The target was the flagellar protein FliT from Aeromonas.

Target sequence: MTMAATSLVITDLASQLAANTDLLQHAVNNTDLTEATQLMSERTGILQQIVHISNHLPSPMSADIKGALQQLVEHYLPIEQRLQVQARQQQAEVADQLAKLQRGSKASYAYQRHARN

Starting minibinder sequence: MESIKAVLLRRVIRALKFNRIILEALKDGNFEDLEELIDKVKKLFENEDDEPGDNSGYDQLKEFLKKIS

Co-folded model of the target and the binder:
């Protein structure tokens, strides 16, 4: 693969990653976890393609391509971390809801035991 | 339904942790054997329990990557 073709592929993957990020942020904000899971699978695929291209570049890698990859990482690391915080906050909310349901189920079970007597 | 949300959230969090490992590996700038290393990390995540913690699988996987590399 030529350097010019590689630069075009990386630019296209970066565009896909940006579009995915907007949709993923929206899905997470709305707790649309089915959509979020789908978008995460796509997102991982995009990142793996970037890894694949990075691993198959002619040696030495051009400074322009290396710089573009470093800029991409610097931009997306904080975004991934922020999304992880959001998802963990939702996880804590679901755990709290399950704990409340389990307390209610325990009370219902105790009532049913009295009814059997 | 509450159980489905918990499962999907664990999958999203696992994928976010995996993607962060990919981004950190790309940040370090050592691209030799990076794809092979990422495949090994992916297999570890597929076999790992979905329990997040302060000593997260991310930290364990970073140490594992150091031992392999």
């Amino acid at each position: 693969m030529t350097m010019a073709a590689t630069s075009l592929v990386i630019t296209d993957l970066a565009s896909q990653l940006a579009a995915n990020t907007d949709l993923l942020q929206h899905a997470v904000n709305n707790t649309d976890l089915t959509e979020a899971t789908q978008l995460m699978s796509e997102r991982t695929g995009i990142l793996q393609q970037i890894v694949h291209i990075s691993n198959h570049l002619p040696s030495p890698m051009s400074a322009d391509i290396k710089g573009a990859l470093q800029q991409l990482v610097e931009h997306y690391l904080p975004i991934e971390q922020r999304l992880q915080v959001q998802a963990r906050q939702q996880q804590a909310e679901v755990a709290d809801q399950l704990a409340k349901l389990q307390r209610g189920s325990k009370a219902s079970y105790a009532y049913q035991r009295h009814a059997r007597n | 339904m509450e159980s489905i949300k918990a499962v999907l959230l664990r999958r999203v969090i696992r994928a976010l942790k995996f993607n962060r490992i990919i981004l950190e590996a790309l940040k370090d700038g050592n691209f030799e054997d990076l794809e092979e290393l990422i495949d090994k990390v992916k297999k570890l995540f597929e076999n790992e329990d979905d329990e997040p913690g302060d000593n997260s699988g991310y930290d364990q996987l970073k140490e594992f990557l150091k031992k392999i590399s």

Every structure and effect described here came from computational prediction, not measurement.

The first variant made two mutations in the binder's first helix, R10D and L23V. R10 had only grazed target Q91, while L23 lay against target V73, Y76, L77 and E80. Predicted binding was greatly reduced, so the starting design remained the baseline. V23 reached target L47 but lost Y76 and E80, and binder N19 lost its hydrogen bond to target E80. Valine may have been too short here, although the charge reversal at position 10 could also have contributed.

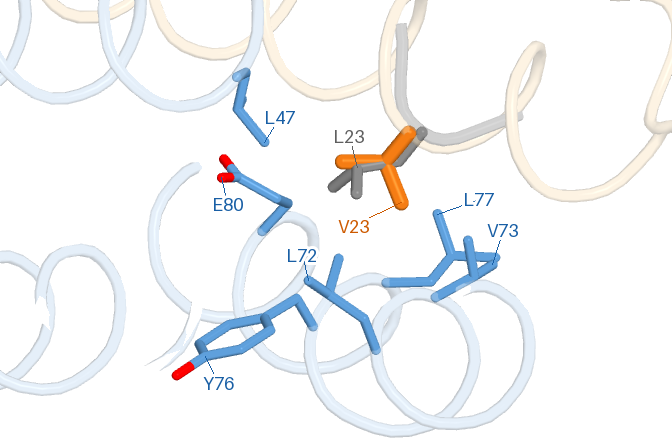
L23V, with the old side chain in gray, the new one in orange, and target residues including L47, V73, Y76, L77 and E80 in blue. These views use one predicted model apiece and draw its polar contacts as dashes; the text follows the consensus of the predictions, so the two can differ.

V12I, K17H and N19H came next, on the same helix. V12 had touched target A36 and M40, K17 sat near the like-charged target R88, and N19 hydrogen-bonded to target T44 and E80. Predicted binding improved, and all three mutations entered the baseline. I12 kept the same partners, H17 brushed target Q84, and H19 hydrogen-bonded to target R43 and T44 while resting on L47. Fuller hydrophobic packing, less charge repulsion and a ring able to form hydrogen bonds were all plausible reasons, but none was isolated.

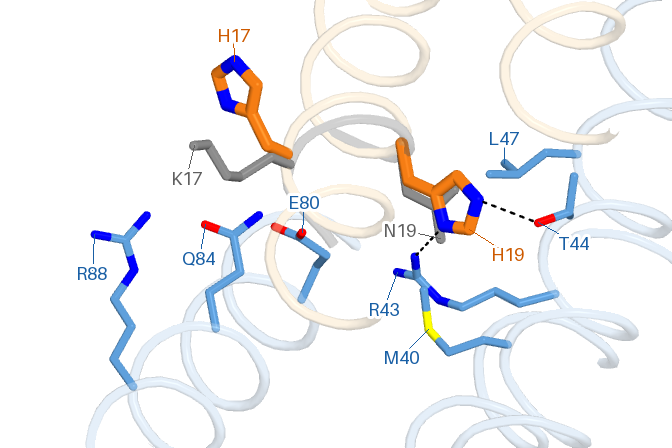
N19H and K17H, with target R43, T44, L47, E80, Q84 and R88.

Another variant combined L16Y, H19Y and R20K. L16 had contacted target M40, L83 and Q84, H19 bonded to target R43 and T44, and R20 formed a salt bridge with target E80 and hydrogen bonds to Q81 and the L77 backbone. The combination reduced predicted binding and was dropped. Y16 extended to target L24 and A87, Y19 traded the bond to target R43 for one to the M40 backbone, and K20 barely reached arginine's partners. The tyrosines may have crowded the interface despite their added contacts.

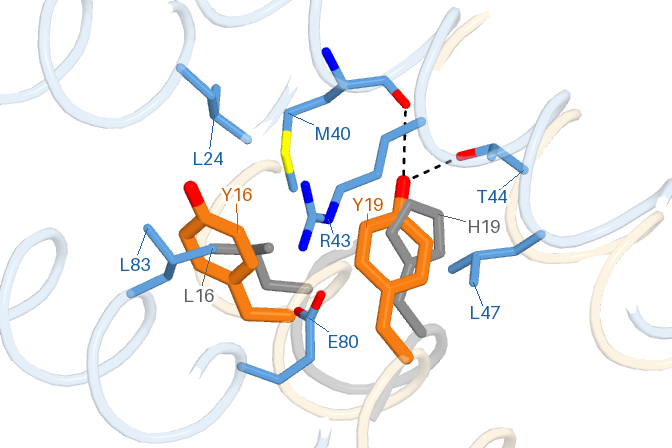
H19Y and L16Y, with target L24, M40, R43, T44 and L83.

L9D, I12K and R20H altered three sites along the first helix. L9 had rested on target L33, Q90 and Q91, I12 on target A36 and M40, and R20 paired with target E80. Predicted binding fell far below the baseline. D9 and K12 hardly touched the target, while H20 lay against target L77 and Q81 with no salt bridge. Putting charges where hydrophobic side chains had covered a largely nonpolar surface was the likeliest cost.

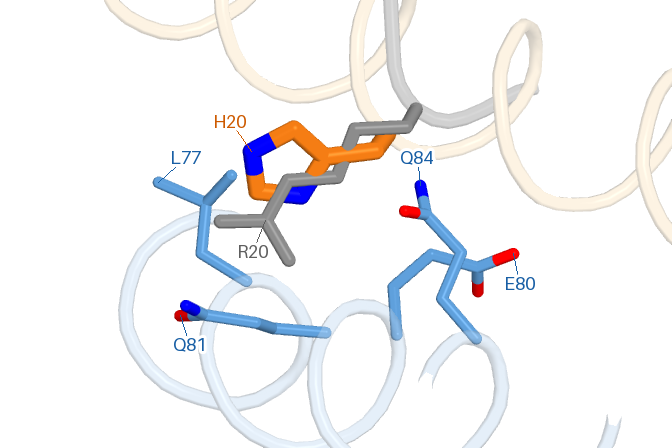
R20H, with target L77, E80, Q81 and Q84.

The binder's second helix received E35L, K42R and F45V. E35 had hydrogen-bonded to target H52 and touched V51, K42 met target T44, and F45 covered target T37 and M40. Predicted binding was reduced, leaving the baseline in place. L35 contacted target V51, H52 and N55, R42 added a hydrogen bond to target Q48, and V45 met target M40 and S41. The new bond perhaps failed to offset losing the glutamate's bond and the aromatic ring.

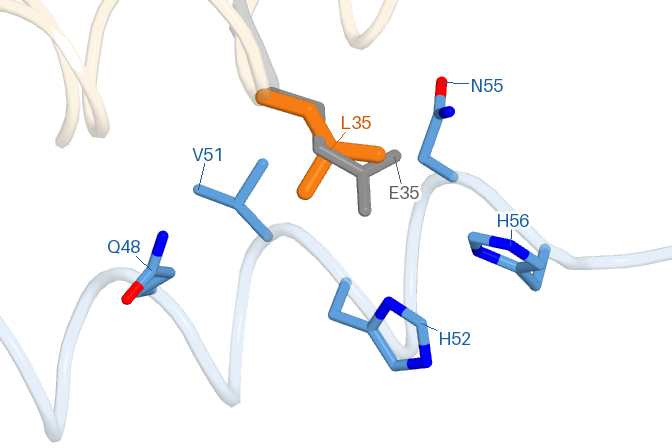
E35L, with target V51, H52 and N55.

R20I was paired with D49S. R20 had made polar interactions with target L77, E80 and Q81, whereas D49, in a binder loop, had no lasting target contact. This pair improved predicted binding and was carried into the baseline. I20 settled against target E80, Q81 and Q84, binder L16 gained contact with target E80, and binder H19 switched a hydrogen bond from target R43 to E80. Removing arginine may have freed that glutamate for the histidine, though an indirect contribution from D49S could not be excluded.

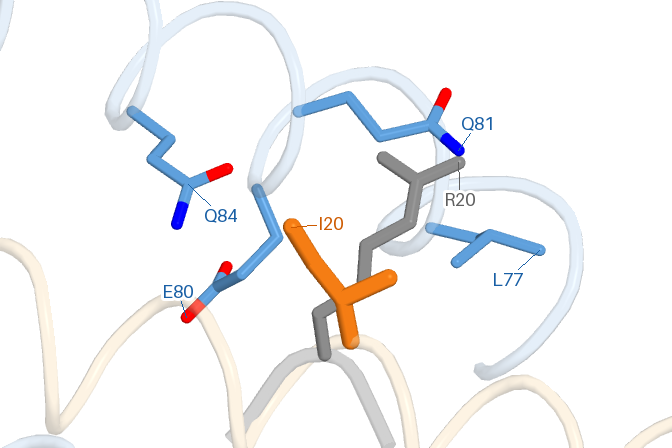
R20I, with target L77, E80, Q81 and Q84.

E24K, K27G and F31T changed the end of the first helix and the following loop. E24 had leaned on target L77, the K27 backbone bonded to target Q70, and F31 skimmed target N55. The result was reduced predicted binding, and none was kept. K24 still met target L77 and T31 hydrogen-bonded to target N55, but the bond to target Q70 disappeared, and binder L23 and L26 lost target V73. Glycine's flexibility may have loosened the helix end.

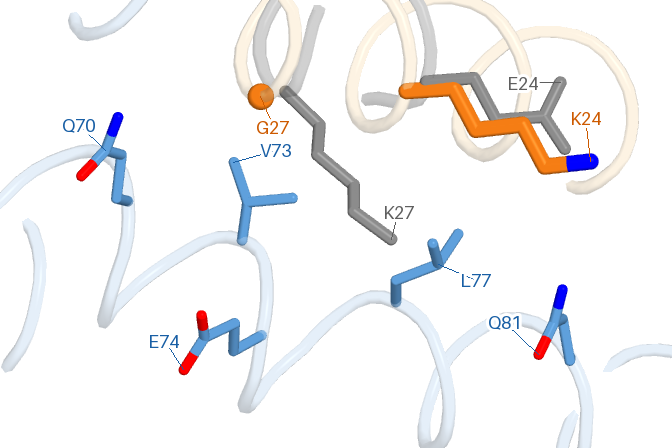
K27G and E24K, with target Q70, V73 and L77.

F31T then appeared with L16A. F31 had scarcely touched target N55, while L16 sat among target M40, E80, L83 and Q84. Predicted binding dropped relative to the baseline. Binder T31 hydrogen-bonded to target S54 and N55, but A16 retained only target Q84. Alanine probably left a hollow in the middle of the interface that extra bonds at the edge could not repay.

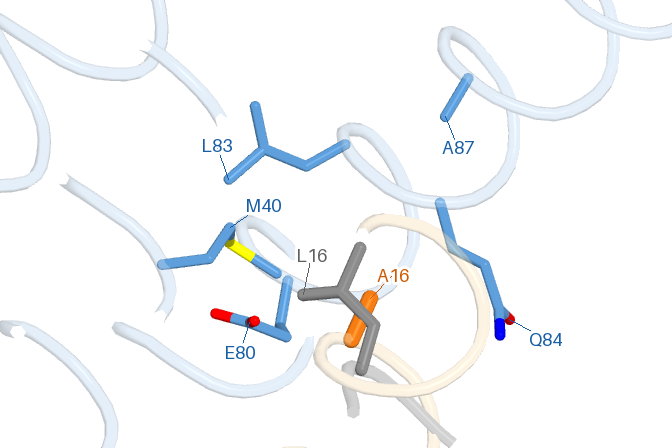
L16A, with target M40, E80, L83 and Q84.

In the variant with R10E and I38L, the original arginine had lightly touched target Q91, and the second-helix isoleucine had fitted against target T44, L47, Q48 and V51. Predicted binding was sharply reduced, and the baseline stood. E10 hydrogen-bonded to target Q91, L38 lost target T44, and binder K27 lost its bond to target Q70. These modest shifts did not readily explain so large a drop. As with R10D, reversing the charge may have mattered, but so might leucine's different branching.

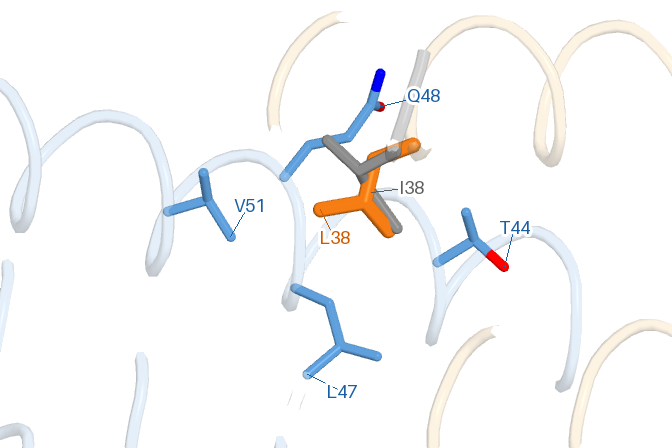
I38L, with target T44, L47, Q48 and V51.

L16A was also combined with D39K. L16 had spanned target M40, E80, L83 and Q84, while D39, on the second helix, just reached target Q48. Predicted binding declined, so neither was retained. A16 again held only target Q84, and K39 made no persistent contact. The missing leucine bulk was the more direct explanation.

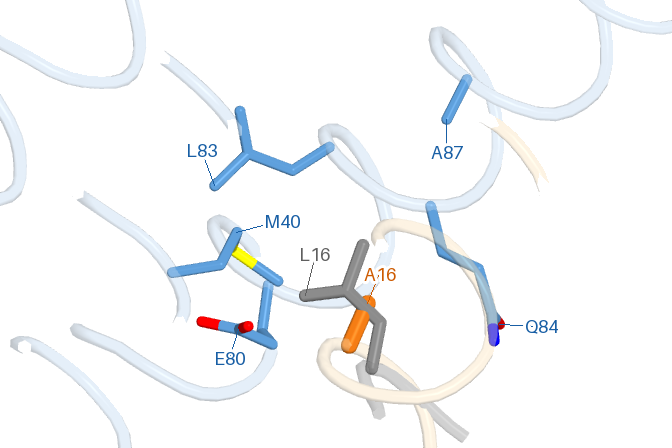
L16A beside target M40, L83, Q84 and A87.

A further variant joined L16A to G57A, changing the same leucine and a third-helix glycine with no stable target contact. It showed reduced predicted binding and was set aside. A16 touched only target Q84, and A57 stayed off the interface. Since L16A had fared similarly with different companions, the loss of packing against target M40, E80 and L83 was probably the shared cause.

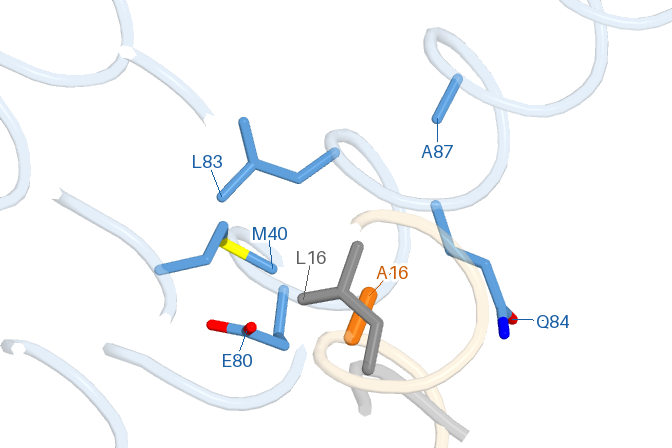
L16A among target M40, E80, L83, Q84 and A87.

R10K and L16F replaced the arginine bordering target Q91 and the leucine facing target M40, E80, L83 and Q84. Against the baseline, predicted binding was reduced. K10 remained marginal, and F16 kept leucine's partners while adding target L24 and A87, but binder I12 lost target M40. As with tyrosine, the ring may have been too bulky, although the effect of R10K was not separated.

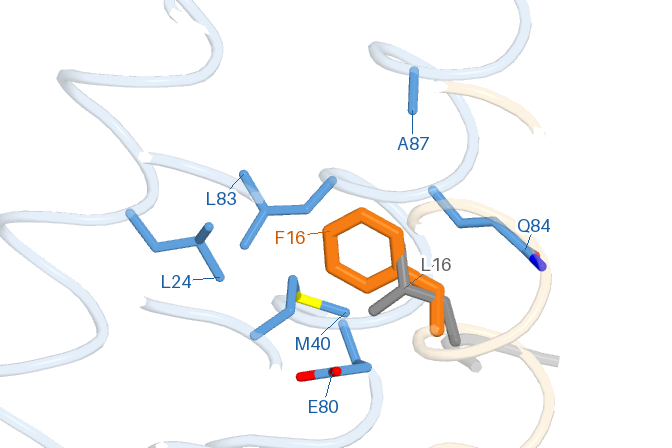
L16F, with target L24, M40, L83 and A87.

H19F, E35Q and D39H were made together. H19 had hydrogen-bonded to target T44 and E80, E35 to target H52, and D39 grazed target Q48. A large reduction in predicted binding followed, and the baseline held. F19 lay against target M40, R43, T44 and L47 without hydrogen bonds, Q35 bonded to target N55 instead of H52, and H39 stayed peripheral. Giving up established polar interactions on both helices likely compounded the loss.

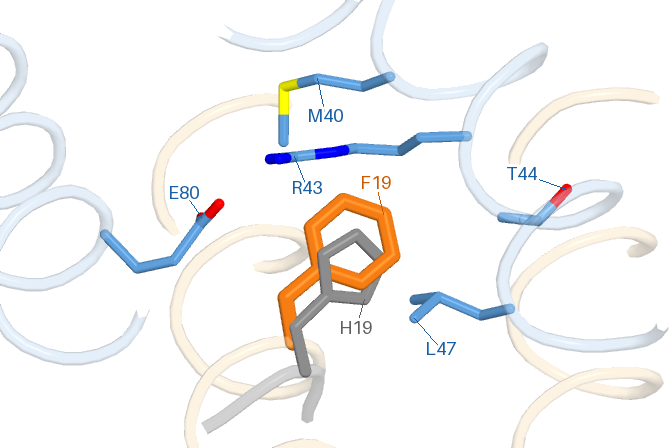
H19F, with target M40, R43, T44, L47 and E80.

The next mutations were I12L and K27L. I12 had contacted target A36 and M40, and the K27 backbone had bonded to target Q70. They reduced predicted binding and were discarded. L12 kept only target A36, L27 touched target Q70 and V73 without the bond, and binder H19 lost its bond to target T44. A side chain branched near the backbone, like isoleucine or valine, may have fitted target M40 better.

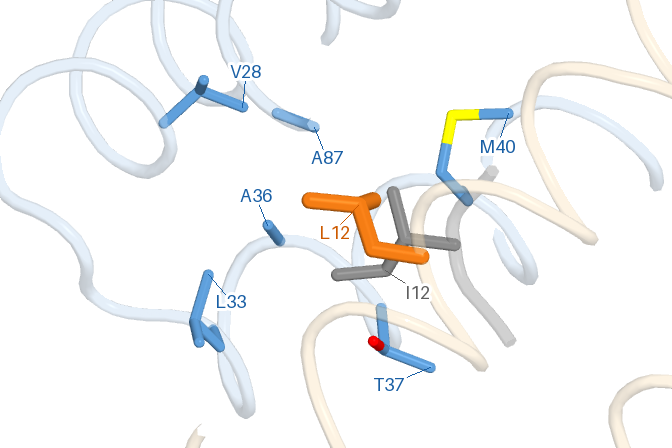
I12L, with target L33, A36, T37 and M40.

R10I, I20W and D39S formed another variant. I20 had nestled against target E80, Q81 and Q84, while R10 and D39 made glancing contact with target Q91 and Q48, respectively. Predicted binding came out below the baseline. I10 and S39 remained peripheral, W20 shifted onto target L77 and E80, and binder I13 lost its backbone bond to target Q84. Tryptophan may have been too large to sit where isoleucine had.

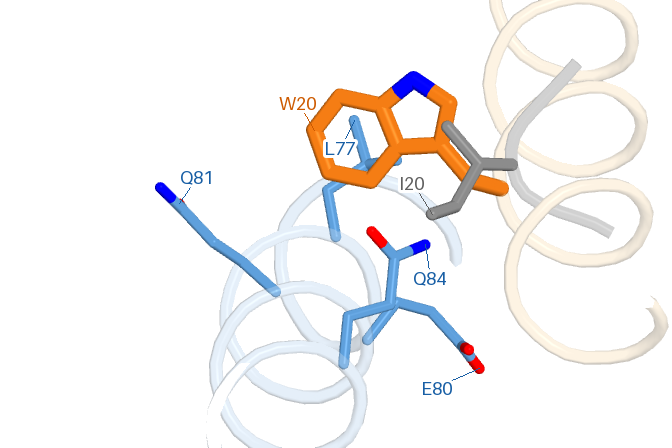
I20W, with target L77, E80, Q81 and Q84.

H19F returned alongside K27Y. H19 had bonded to target T44 and E80, and the K27 backbone to target Q70. Predicted binding was reduced, and neither mutation was adopted. Y27 preserved the backbone bond, touched target V73 and hydrogen-bonded to target E74, while F19 again made only packing contacts and lost target E80. The repeat suggested that position 19 needed polar atoms that phenylalanine lacks.

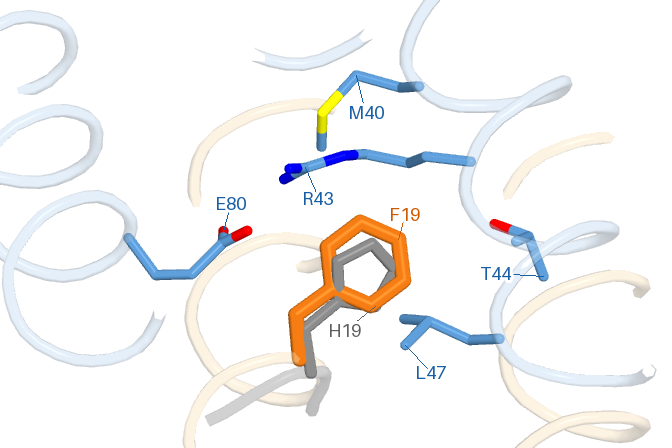
H19F beside target R43, T44, L47 and E80.

H17K, I22L and K42Q involved both interface helices. H17 had brushed target Q84, I22 had brushed target V51, and K42 had rested on target T44. Predicted binding was greatly reduced, and the baseline was kept. K17 and L22 made only faint contacts, Q42 bonded to the backbone of target S41, and binder E35 lost its packing against target H52. The contacts did not account for the size of this effect.

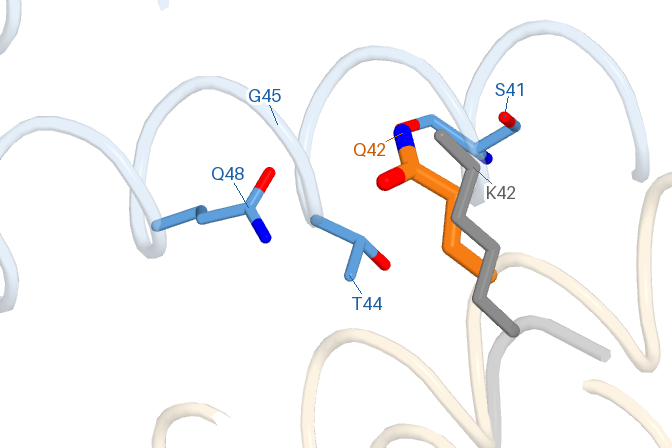
K42Q, with target S41, T44, G45 and Q48.

The best design overall carried V12I, K17H, N19H, R20I and D49S. Its predicted binding was greatly improved over the start, and its interface was modelled with confidence.

Final sequence: MESIKAVLLRRIIRALHFHIIILEALKDGNFEDLEELIDKVKKLFENESDEPGDNSGYDQLKEFLKKIS

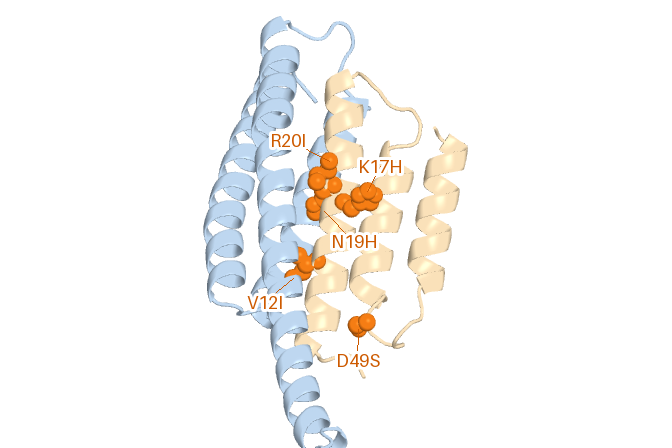
The final complex, with the target in pale blue, the binder in pale orange, and side chains that differ from the start as orange spheres.

The predictions favored a binder whose first helix laid a stripe of medium-sized hydrophobic side chains along FliT: L9 against target L33, I12 against target A36 and M40, I13 against target A87, L16 against target M40 and L83, I20 against target E80, Q81 and Q84, and L23 against target V73 and L77. Within that stripe they favored a polar residue, H19, bridging target T44 and E80. On the second helix, E35 bonded to target H52, while I38, K42 and F45 added packing.

The evidence was strongest for leucine at binder position 16, where variants with smaller or aromatic residues all lost ground, and for histidine over phenylalanine or tyrosine at 19. More tentatively, since mutations always came in groups, the predictions argued against charges at 9 and 12, acidic residues at 10, tryptophan at 20 and glycine at 27. New hydrogen bonds at the rim did not rescue predicted binding when these central interactions were lost.